Designing a nanobody against the sulfur reduction protein DsrE

The starting design is a 124-residue nanobody that sets all three CDR loops against DsrE from Pseudomonadota, on a surface made of helix, strand and loop.

Target sequence: MRLCLLINPTDHWQHAVKYAHQLAMATEDKHQLIGVFFYGTAANIITDSQEQSKWQSLAKTPLYICRTMMDDFKLSDESLEQAFTVIGMAPWIGLMEQADRIVEII

Starting nanobody: QVQLVESGGGLVQAGDSLRLACAASGITVSYVAVGWFRQAPGKEREYIARINFIGDNTYYADSVKGRYTISRDNAKNTAYLQMNSLKPEDTANYYCAANWNGKYLESEDDVDYWGQGTQVTVSS

This is the structural model for those sequences.
Amino acid sequence: MRLCLLINPTDHWQHAVKYAHQLAMATEDKHQLIGVFFYGTAANIITDSQEQSKWQSLAKTPLYICRTMMDDFKLSDESLEQAFTVIGMAPWIGLMEQADRIVEII
Amino acid sequence: QVQLVESGGGLVQAGDSLRLACAASGITVSYVAVGWFRQAPGKEREYIARINFIGDNTYYADSVKGRYTISRDNAKNTAYLQMNSLKPEDTANYYCAANWNGKYLESEDDVDYWGQGTQVTVSS
Repeated sequence: MRLCLLINPTDHWQHAVKYAHQLAMATEDKHQLIGVFFYGTAANIITDSQEQSKWQSLAKTPLYICRTMMDDFKLSDESLEQAFTVIGMAPWIGLMEQADRIVEII
Repeated sequence: QVQLVESGGGLVQAGDSLRLACAASGITVSYVAVGWFRQAPGKEREYIARINFIGDNTYYADSVKGRYTISRDNAKNTAYLQMNSLKPEDTANYYCAANWNGKYLESEDDVDYWGQGTQVTVSS
């Protein structure tokens, strides 16, 4: 089953991102994780080197940070780990259309 | 249910051109990285070309750089490998490969889906 994770926090972004990491680790061997999208305040992972380091265990999973949220929050990608890629909404929407399931993590 | 089907192989003479096609079903070719590998008799598979999903970045092995061009036709859900100035040492079975992570199709260990292969034979 092809799976996308959409991380779109409604509260503290760190809680949603940490939960998403646990979920991604638990599903990686059972399902094909074709994209993880750090949307809304989850884009702040770009400023958190410790959290980025945890996600290195999923470096071959496509890890995407929303360009629009980066721009809106005035975030810099100067220290972004190589495992992450900044993309826009159009490529992400296209990728979601290829998934069997989309799980939104709030 | 994902299939990659190569076509366009055959016997050609040195200096000829040939275009291989990789028709995809069960995935959309524009949302994956697509690569080409080749395997000559008795040799390990060689990674020769890639086109990434994001940024349309390409890679070519030194052995084919300047002679081969990888491309996609999204309307046909097909990737292509244009091979020009073919040499006898290009004789191999050519495999299409795909991977969901657009930046990490760099070796056969990264491949999510393989084609069956198409034979290219270049005579002198």

Numbering runs sequentially along each chain and follows no antibody scheme. In CDR1, the G26 backbone hydrogen-bonds to target R2 and T28 to target Q98, while Y31 rests on the target helix at G94 and Q98. In CDR2, I54 covers target Y64 and I87. CDR3 lays W100 between target R2, Q32, I34, L95 and Q98, and adds polar contacts through its own N101, K103, D110 and Y113. All structures and outcomes here are computed predictions, and real binding may differ.

1. S107N/D110F changes two CDR3 residues: S107 has no lasting target contact, and D110 forms a salt bridge with target K60. The pair is predicted to be helpful and is carried forward. F110 lies against target A59 and K60, perhaps using the lysine's hydrocarbon stem as a nonpolar surface. Binder K103 gains contact with target A83, while it and binder W100 each lose a hydrogen bond.

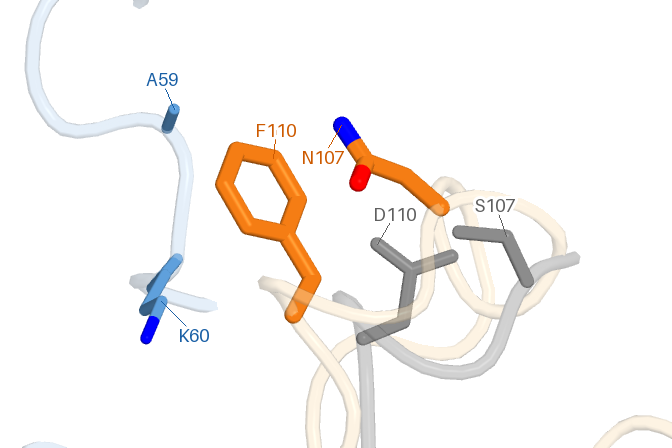
S107N/D110F near target A59 and K60, with old side chains in gray, new ones in orange and target residues in blue. Dashes in these pictures mark polar contacts in a single prediction; only those that persist from model to model count as bonds in the text.

2. Y31Q/W100I replaces two aromatics, Y31 on target G94, L95 and Q98, and W100 on the adjoining patch. This is predicted to be very harmful. The nanobody can no longer be placed reliably, plausibly because two broad ring surfaces are gone.

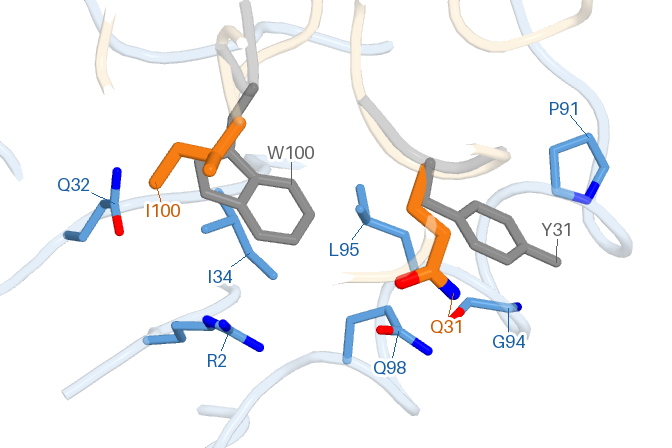
Y31Q/W100I overlaid on the earlier pose, near target I34, G94, L95 and Q98.

3. W100Q changes only the tryptophan touching target R2, Q32, I34, L95 and Q98. It is predicted to be severely harmful, leaving the binding mode uncertain. A smaller, polar amide probably cannot cover target I34 and L95 as the indole does.

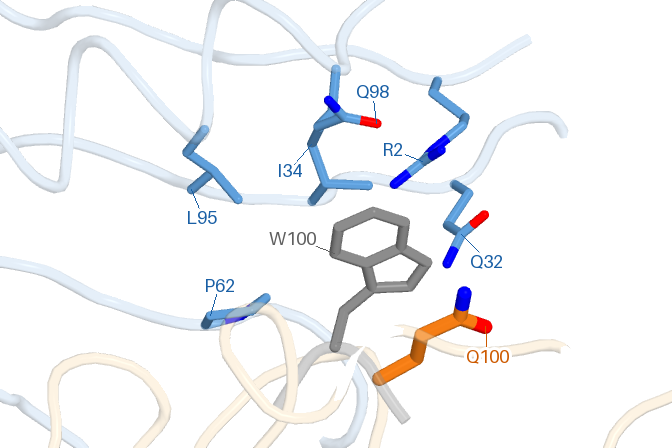
W100Q among target R2, Q32, I34, L95 and Q98.

4. In N99D/D112G, N99 has no regular partner on the target and D112 hydrogen-bonds to target Q32. Predicted to be helpful, this variant becomes the best design so far. Neither new residue holds a target contact, but binder F53 now meets target P91 and binder N101 meets target T61, while a backbone hydrogen bond between binder D109 and target K60 disappears. CDR3 may be settling differently.

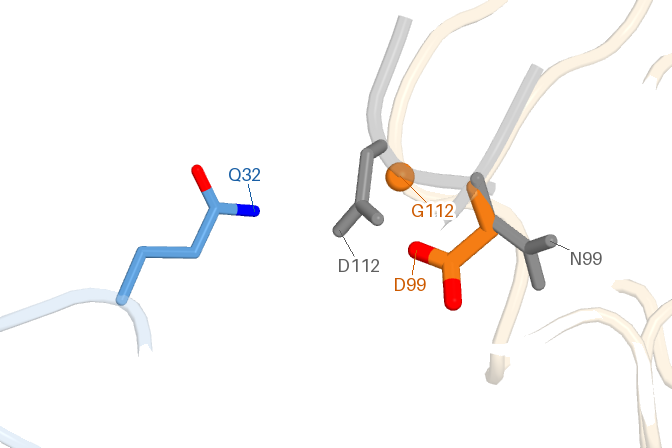
N99D/D112G with target Q32.

5. F110D restores the original aspartate in place of the ring on target A59 and K60. The reversal is predicted to be very harmful, and no convincing complex forms. In this version of the nanobody, the nonpolar contact seems to be worth more than a possible salt bridge.

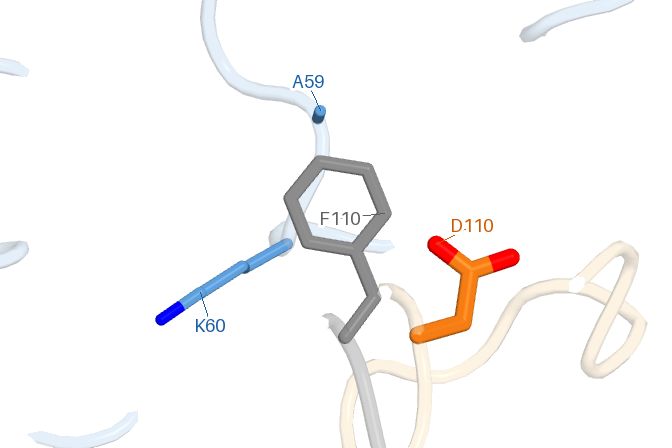
F110D overlaid on the earlier pose, beside target A59 and K60.

6. Y104R exchanges a CDR3 tyrosine that leans on target A59. The substitution is predicted to be strongly harmful, with no dependable placement. Losing the ring and bringing a positive charge near target K60 could both contribute.

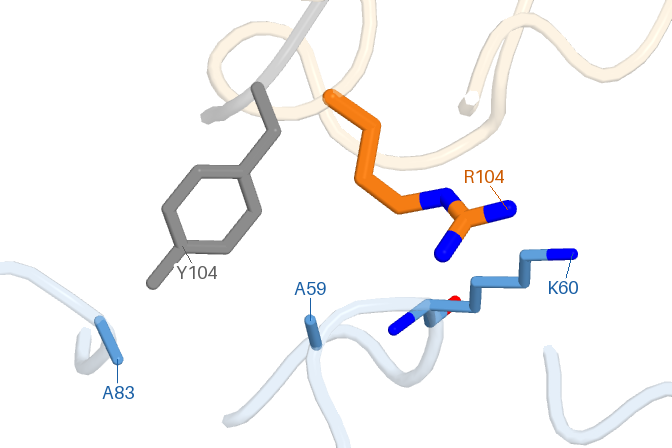
Y104R overlaid on the earlier pose, near target A59, K60 and A83.

7. V29I slightly enlarges a CDR1 residue that makes no persistent target contact. It is predicted to be helpful and is kept. I29 also stays off the target, so the contacts do not explain the gain.

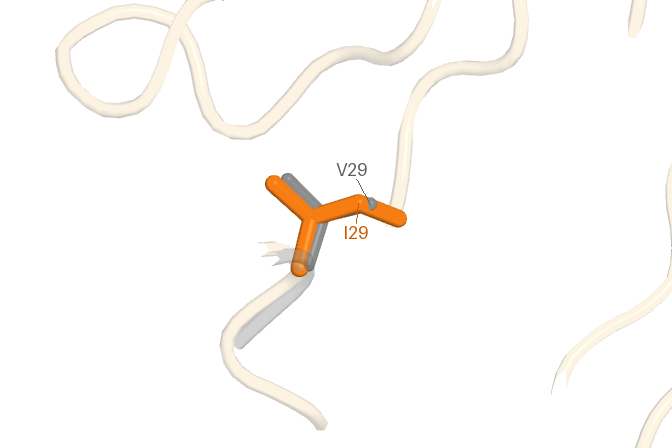
V29I, with no target residue close enough to draw.

8. F53K/W100L alters F53, which now touches target Y64, P91 and L95, and W100, on its usual patch with a hydrogen bond to target Q32. The combination is predicted to be very harmful, and the pose becomes unreliable. Leucine may be too small to replace the indole, though a lysine facing a nonpolar surface could also be responsible.

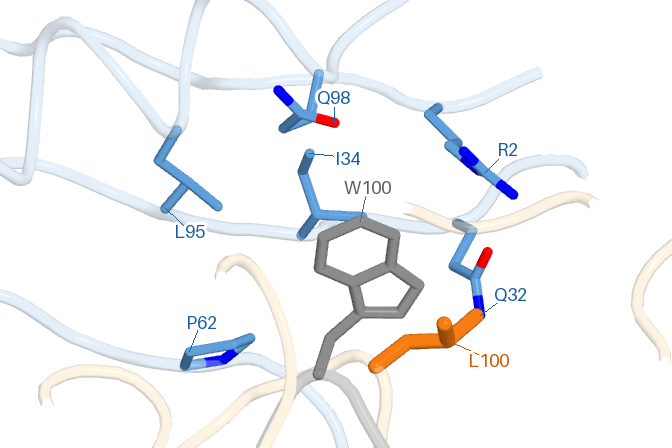
W100L overlaid on the earlier pose, among target R2, Q32, I34, L95 and Q98.

9. T28Y/N101D involves two hydrogen-bonding residues: T28 bonds to target Q98, and N101 to the backbone of target A59 and T61 while nestling along K60 to P62. The effect is predicted to be severely harmful, with no trustworthy pose. Aspartate cannot donate hydrogen bonds to backbone carbonyls as asparagine can, a plausible cause, but the bulky tyrosine may share the blame.

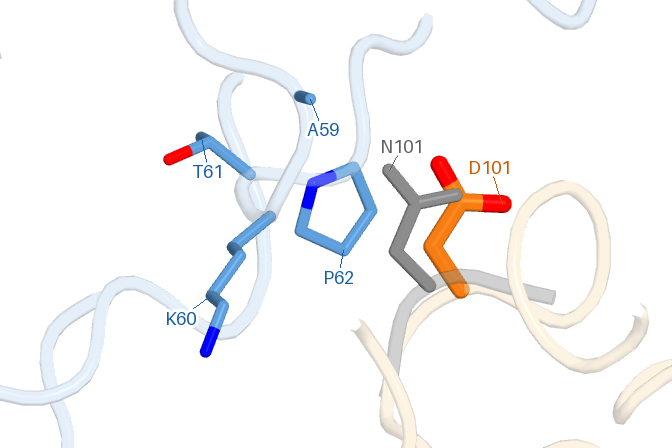
N101D overlaid on the earlier pose, along target A59 to P62.

10. Y104L/Y113H replaces the tyrosine on target A59 and the one hydrogen-bonded to target Q32. This variant is predicted to be highly harmful. Its orientation is unresolved, suggesting that CDR3 depends on the shape or reach of at least one of these tyrosines.

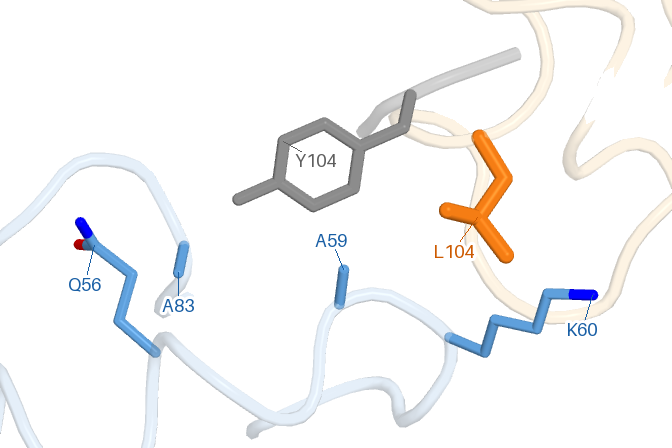
Y104L overlaid on the earlier pose, near target Q56, A59, K60 and A83.

11. F53W/G55D lies in CDR2, where F53 touches target Y64, P91 and L95 and G55 has no stable contact. The substitutions are predicted to be helpful, and both join the best design so far. W53 rests on target P91 and L95 but leaves Y64, and D55 finds no partner. The indole may fit the helix better, although its contribution is not isolated here.

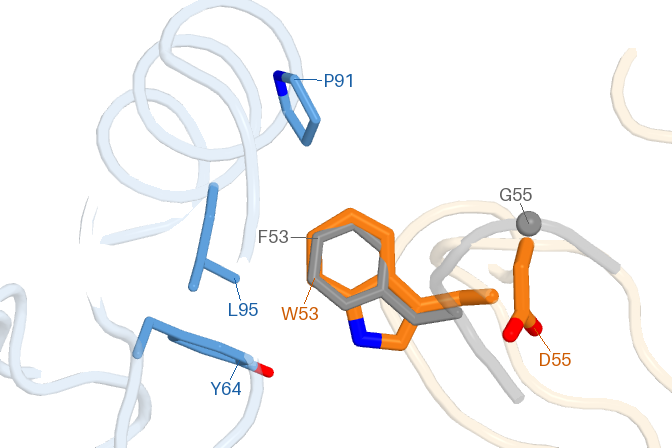
F53W/G55D with target Y64, P91 and L95.

12. I27L/K103P changes I27, which grazes target R2, and K103, which lies along target Q82 and A83 and hydrogen-bonds to the Q82 backbone and T85. The variant is predicted to be harmful. L27 keeps the glancing contact, whereas P103 disengages, making the short, rigid proline the likelier cause.

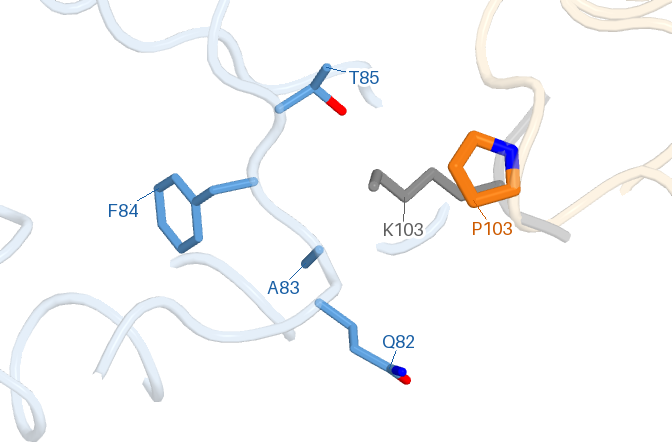
K103P beside target Q82 to T85.

13. W53H/K103N replaces the indole on target P91 and L95 and the lysine on target Q82, A83 and T85. Together they are predicted to be very harmful. H53 hydrogen-bonds to target Y64, N103 keeps the lysine's hydrogen-bond partners, and binder I54 reaches target T85. Both substituted positions lose their packing, which polar contacts apparently do not make up for.

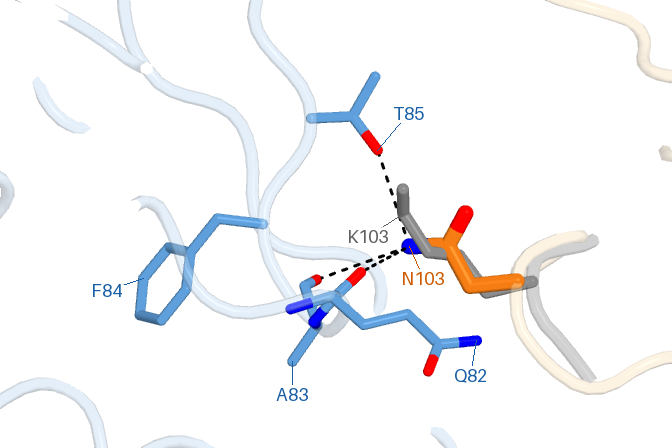
K103N beside target Q82 to T85.

14. W53Y changes just the ring on target P91 and L95. The swap is predicted to be strongly harmful. Y53 trades those contacts for a hydrogen bond to the target P91 backbone, and binder Y31 loses target L95. Since phenylalanine served here earlier, the hydroxyl may be drawing the ring out of position.

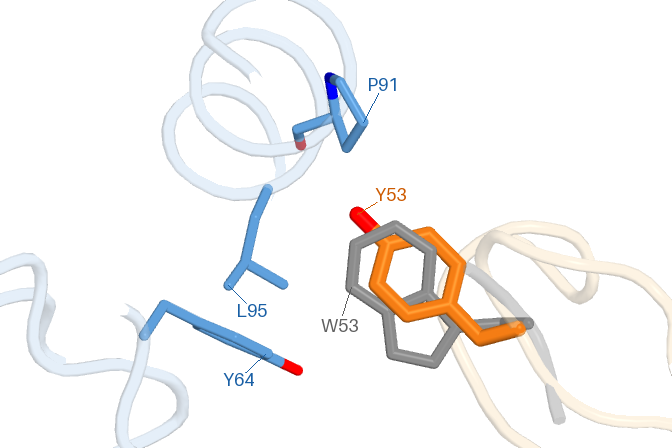
W53Y with target Y64, P91 and L95.

15. I27D/W53I substitutes the isoleucine brushing target R2 and the tryptophan on target P91 and L95. The result is predicted to be very harmful, with no well-defined complex. Isoleucine may not reach the helix, and a charge at binder position 27 may disturb CDR1.

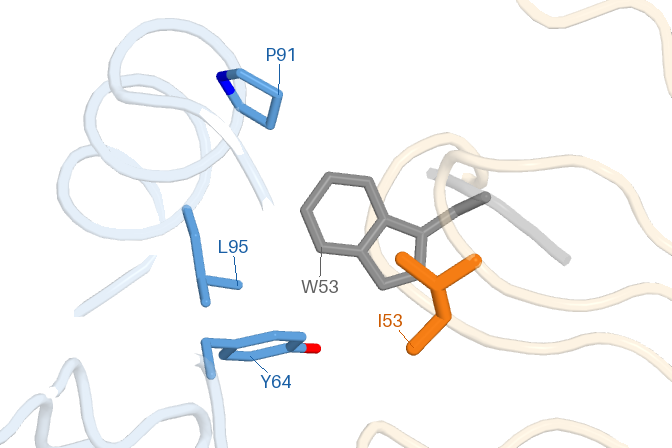
W53I with target Y64, P91 and L95.

16. F110D again removes the ring from target A59 and K60, now with V29I and F53W/G55D present. This time it is predicted to be harmless, leaving things about the same, and F110 stays. D110 lies against target K60 and forms the salt bridge. Binder N101 and Y104 also gain contacts with that lysine, though N101 no longer rests against target T61. The intervening substitutions may have reduced the dependence on phenylalanine.

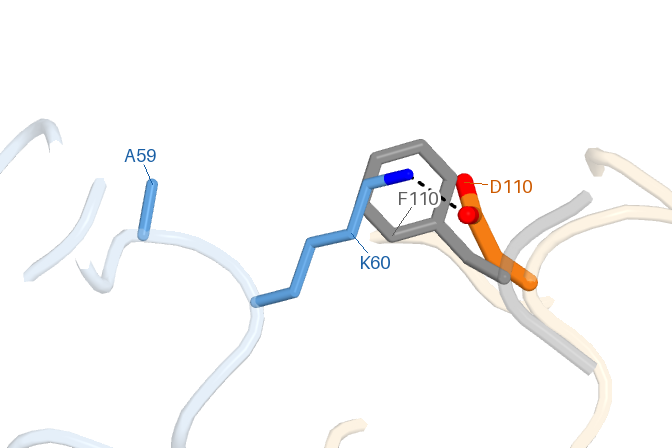
F110D beside target A59 and K60.

17. W53I/K103S shrinks the side chains on target P91 and L95 and on target Q82, A83 and T85. This is predicted to be severely harmful. I53 only skims target Y64 and S103 hardly reaches the lysine's partners. Binder I54 picks up target P91, seemingly too little to offset two weakened patches.

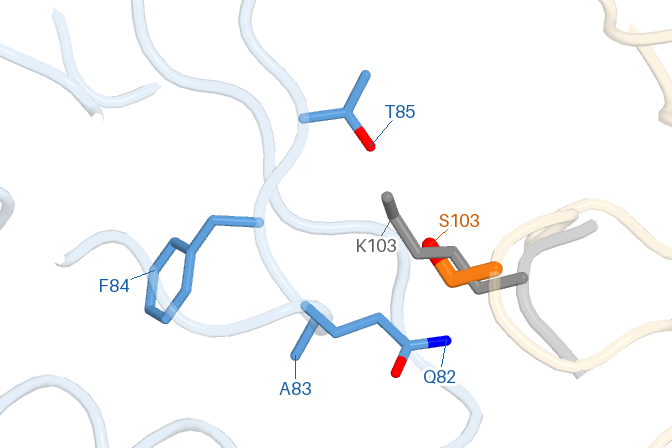
K103S beside target Q82 to T85.

18. W53A/F110I replaces the rings on target P91 and L95 and on target A59 and K60. The pair is predicted to be harmful. I110 preserves the phenylalanine's contacts, while A53 merely brushes target Y64 and binder I54 takes up target P91. The missing indole is the likelier cause, yet the penalty is smaller than with tyrosine, so size alone cannot explain this position.

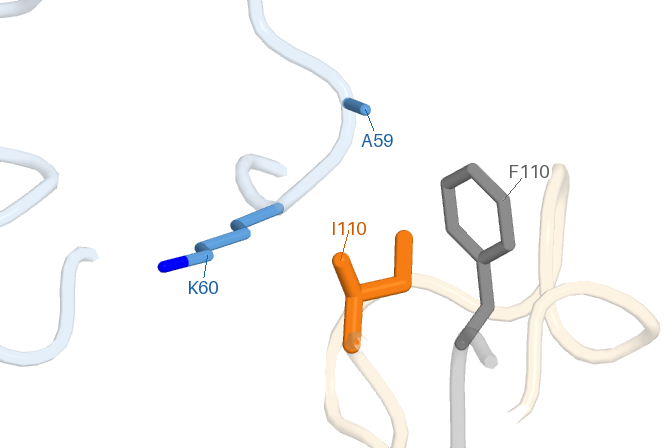
F110I beside target A59 and K60.

19. G26S/K103Y changes the glycine whose backbone bonds to target R2 and the lysine on target Q82, A83 and T85. It is predicted to be harmful. S26 keeps the backbone bond, and Y103 lies on target Q82 and A83 without the lysine's hydrogen bonds, probably the main cost. Elsewhere, binder Y104 bonds to the target Q56 backbone and binder N101 loses target K60.

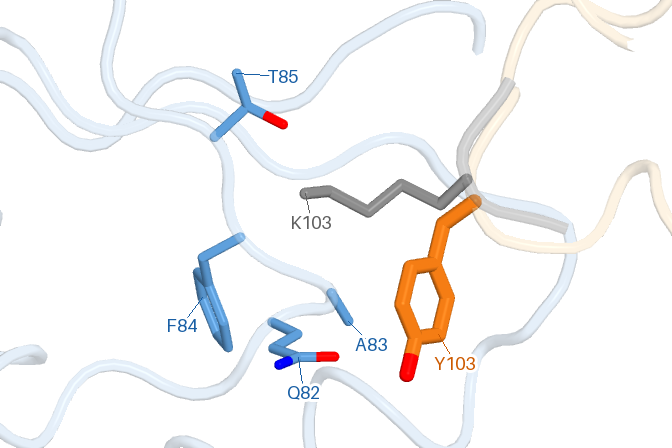
K103Y beside target Q82 to T85.

The best design overall is variant 11, which carries V29I/F53W/G55D/N99D/S107N/D110F/D112G. It is predicted to be far better than the start, and its interface is modelled with confidence.

Final nanobody: QVQLVESGGGLVQAGDSLRLACAASGITISYVAVGWFRQAPGKEREYIARINWIDDNTYYADSVKGRYTISRDNAKNTAYLQMNSLKPEDTANYYCAADWNGKYLENEDFVGYWGQGTQVTVSS

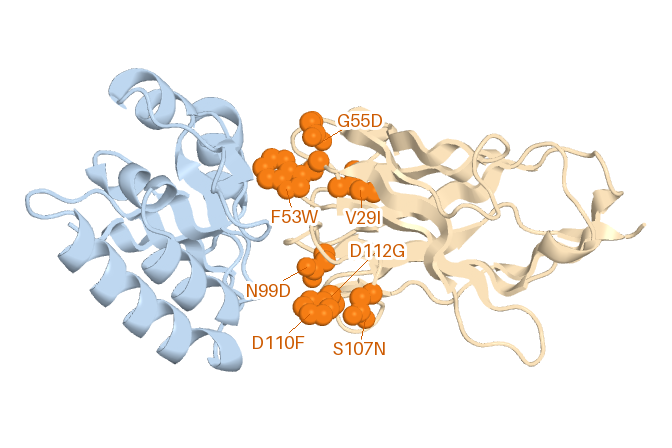
The final complex, with the target pale blue, the binder pale orange and side chains that differ from the start as orange spheres.

Against DsrE, the predictions favor broad aromatic side chains over the nonpolar surface around target L95. The clearest cases are binder W100, spanning target I34 and L95, and binder W53, on target P91 and L95. Binder Y31 and I54 extend that cover, though Y31 is changed only alongside W100 and I54 is untested. Tyrosine is also favored at binder position 104, against target A59.

Around these rings, the predictions favor side chains that both pack and hydrogen-bond: binder N101 along target A59 to P62, and binder K103 across target Q82, A83 and T85, although the evidence comes from paired substitutions. Binder G26, T28 and Y113 supply further hydrogen bonds. Phenylalanine is the safer choice at binder position 110, where aspartate matches it only in the final background. The changes to avoid are smaller or more polar replacements for either tryptophan, arginine at 104 and, less certainly, aspartate at 101 or a residue at 103 that gives up either packing or hydrogen bonding.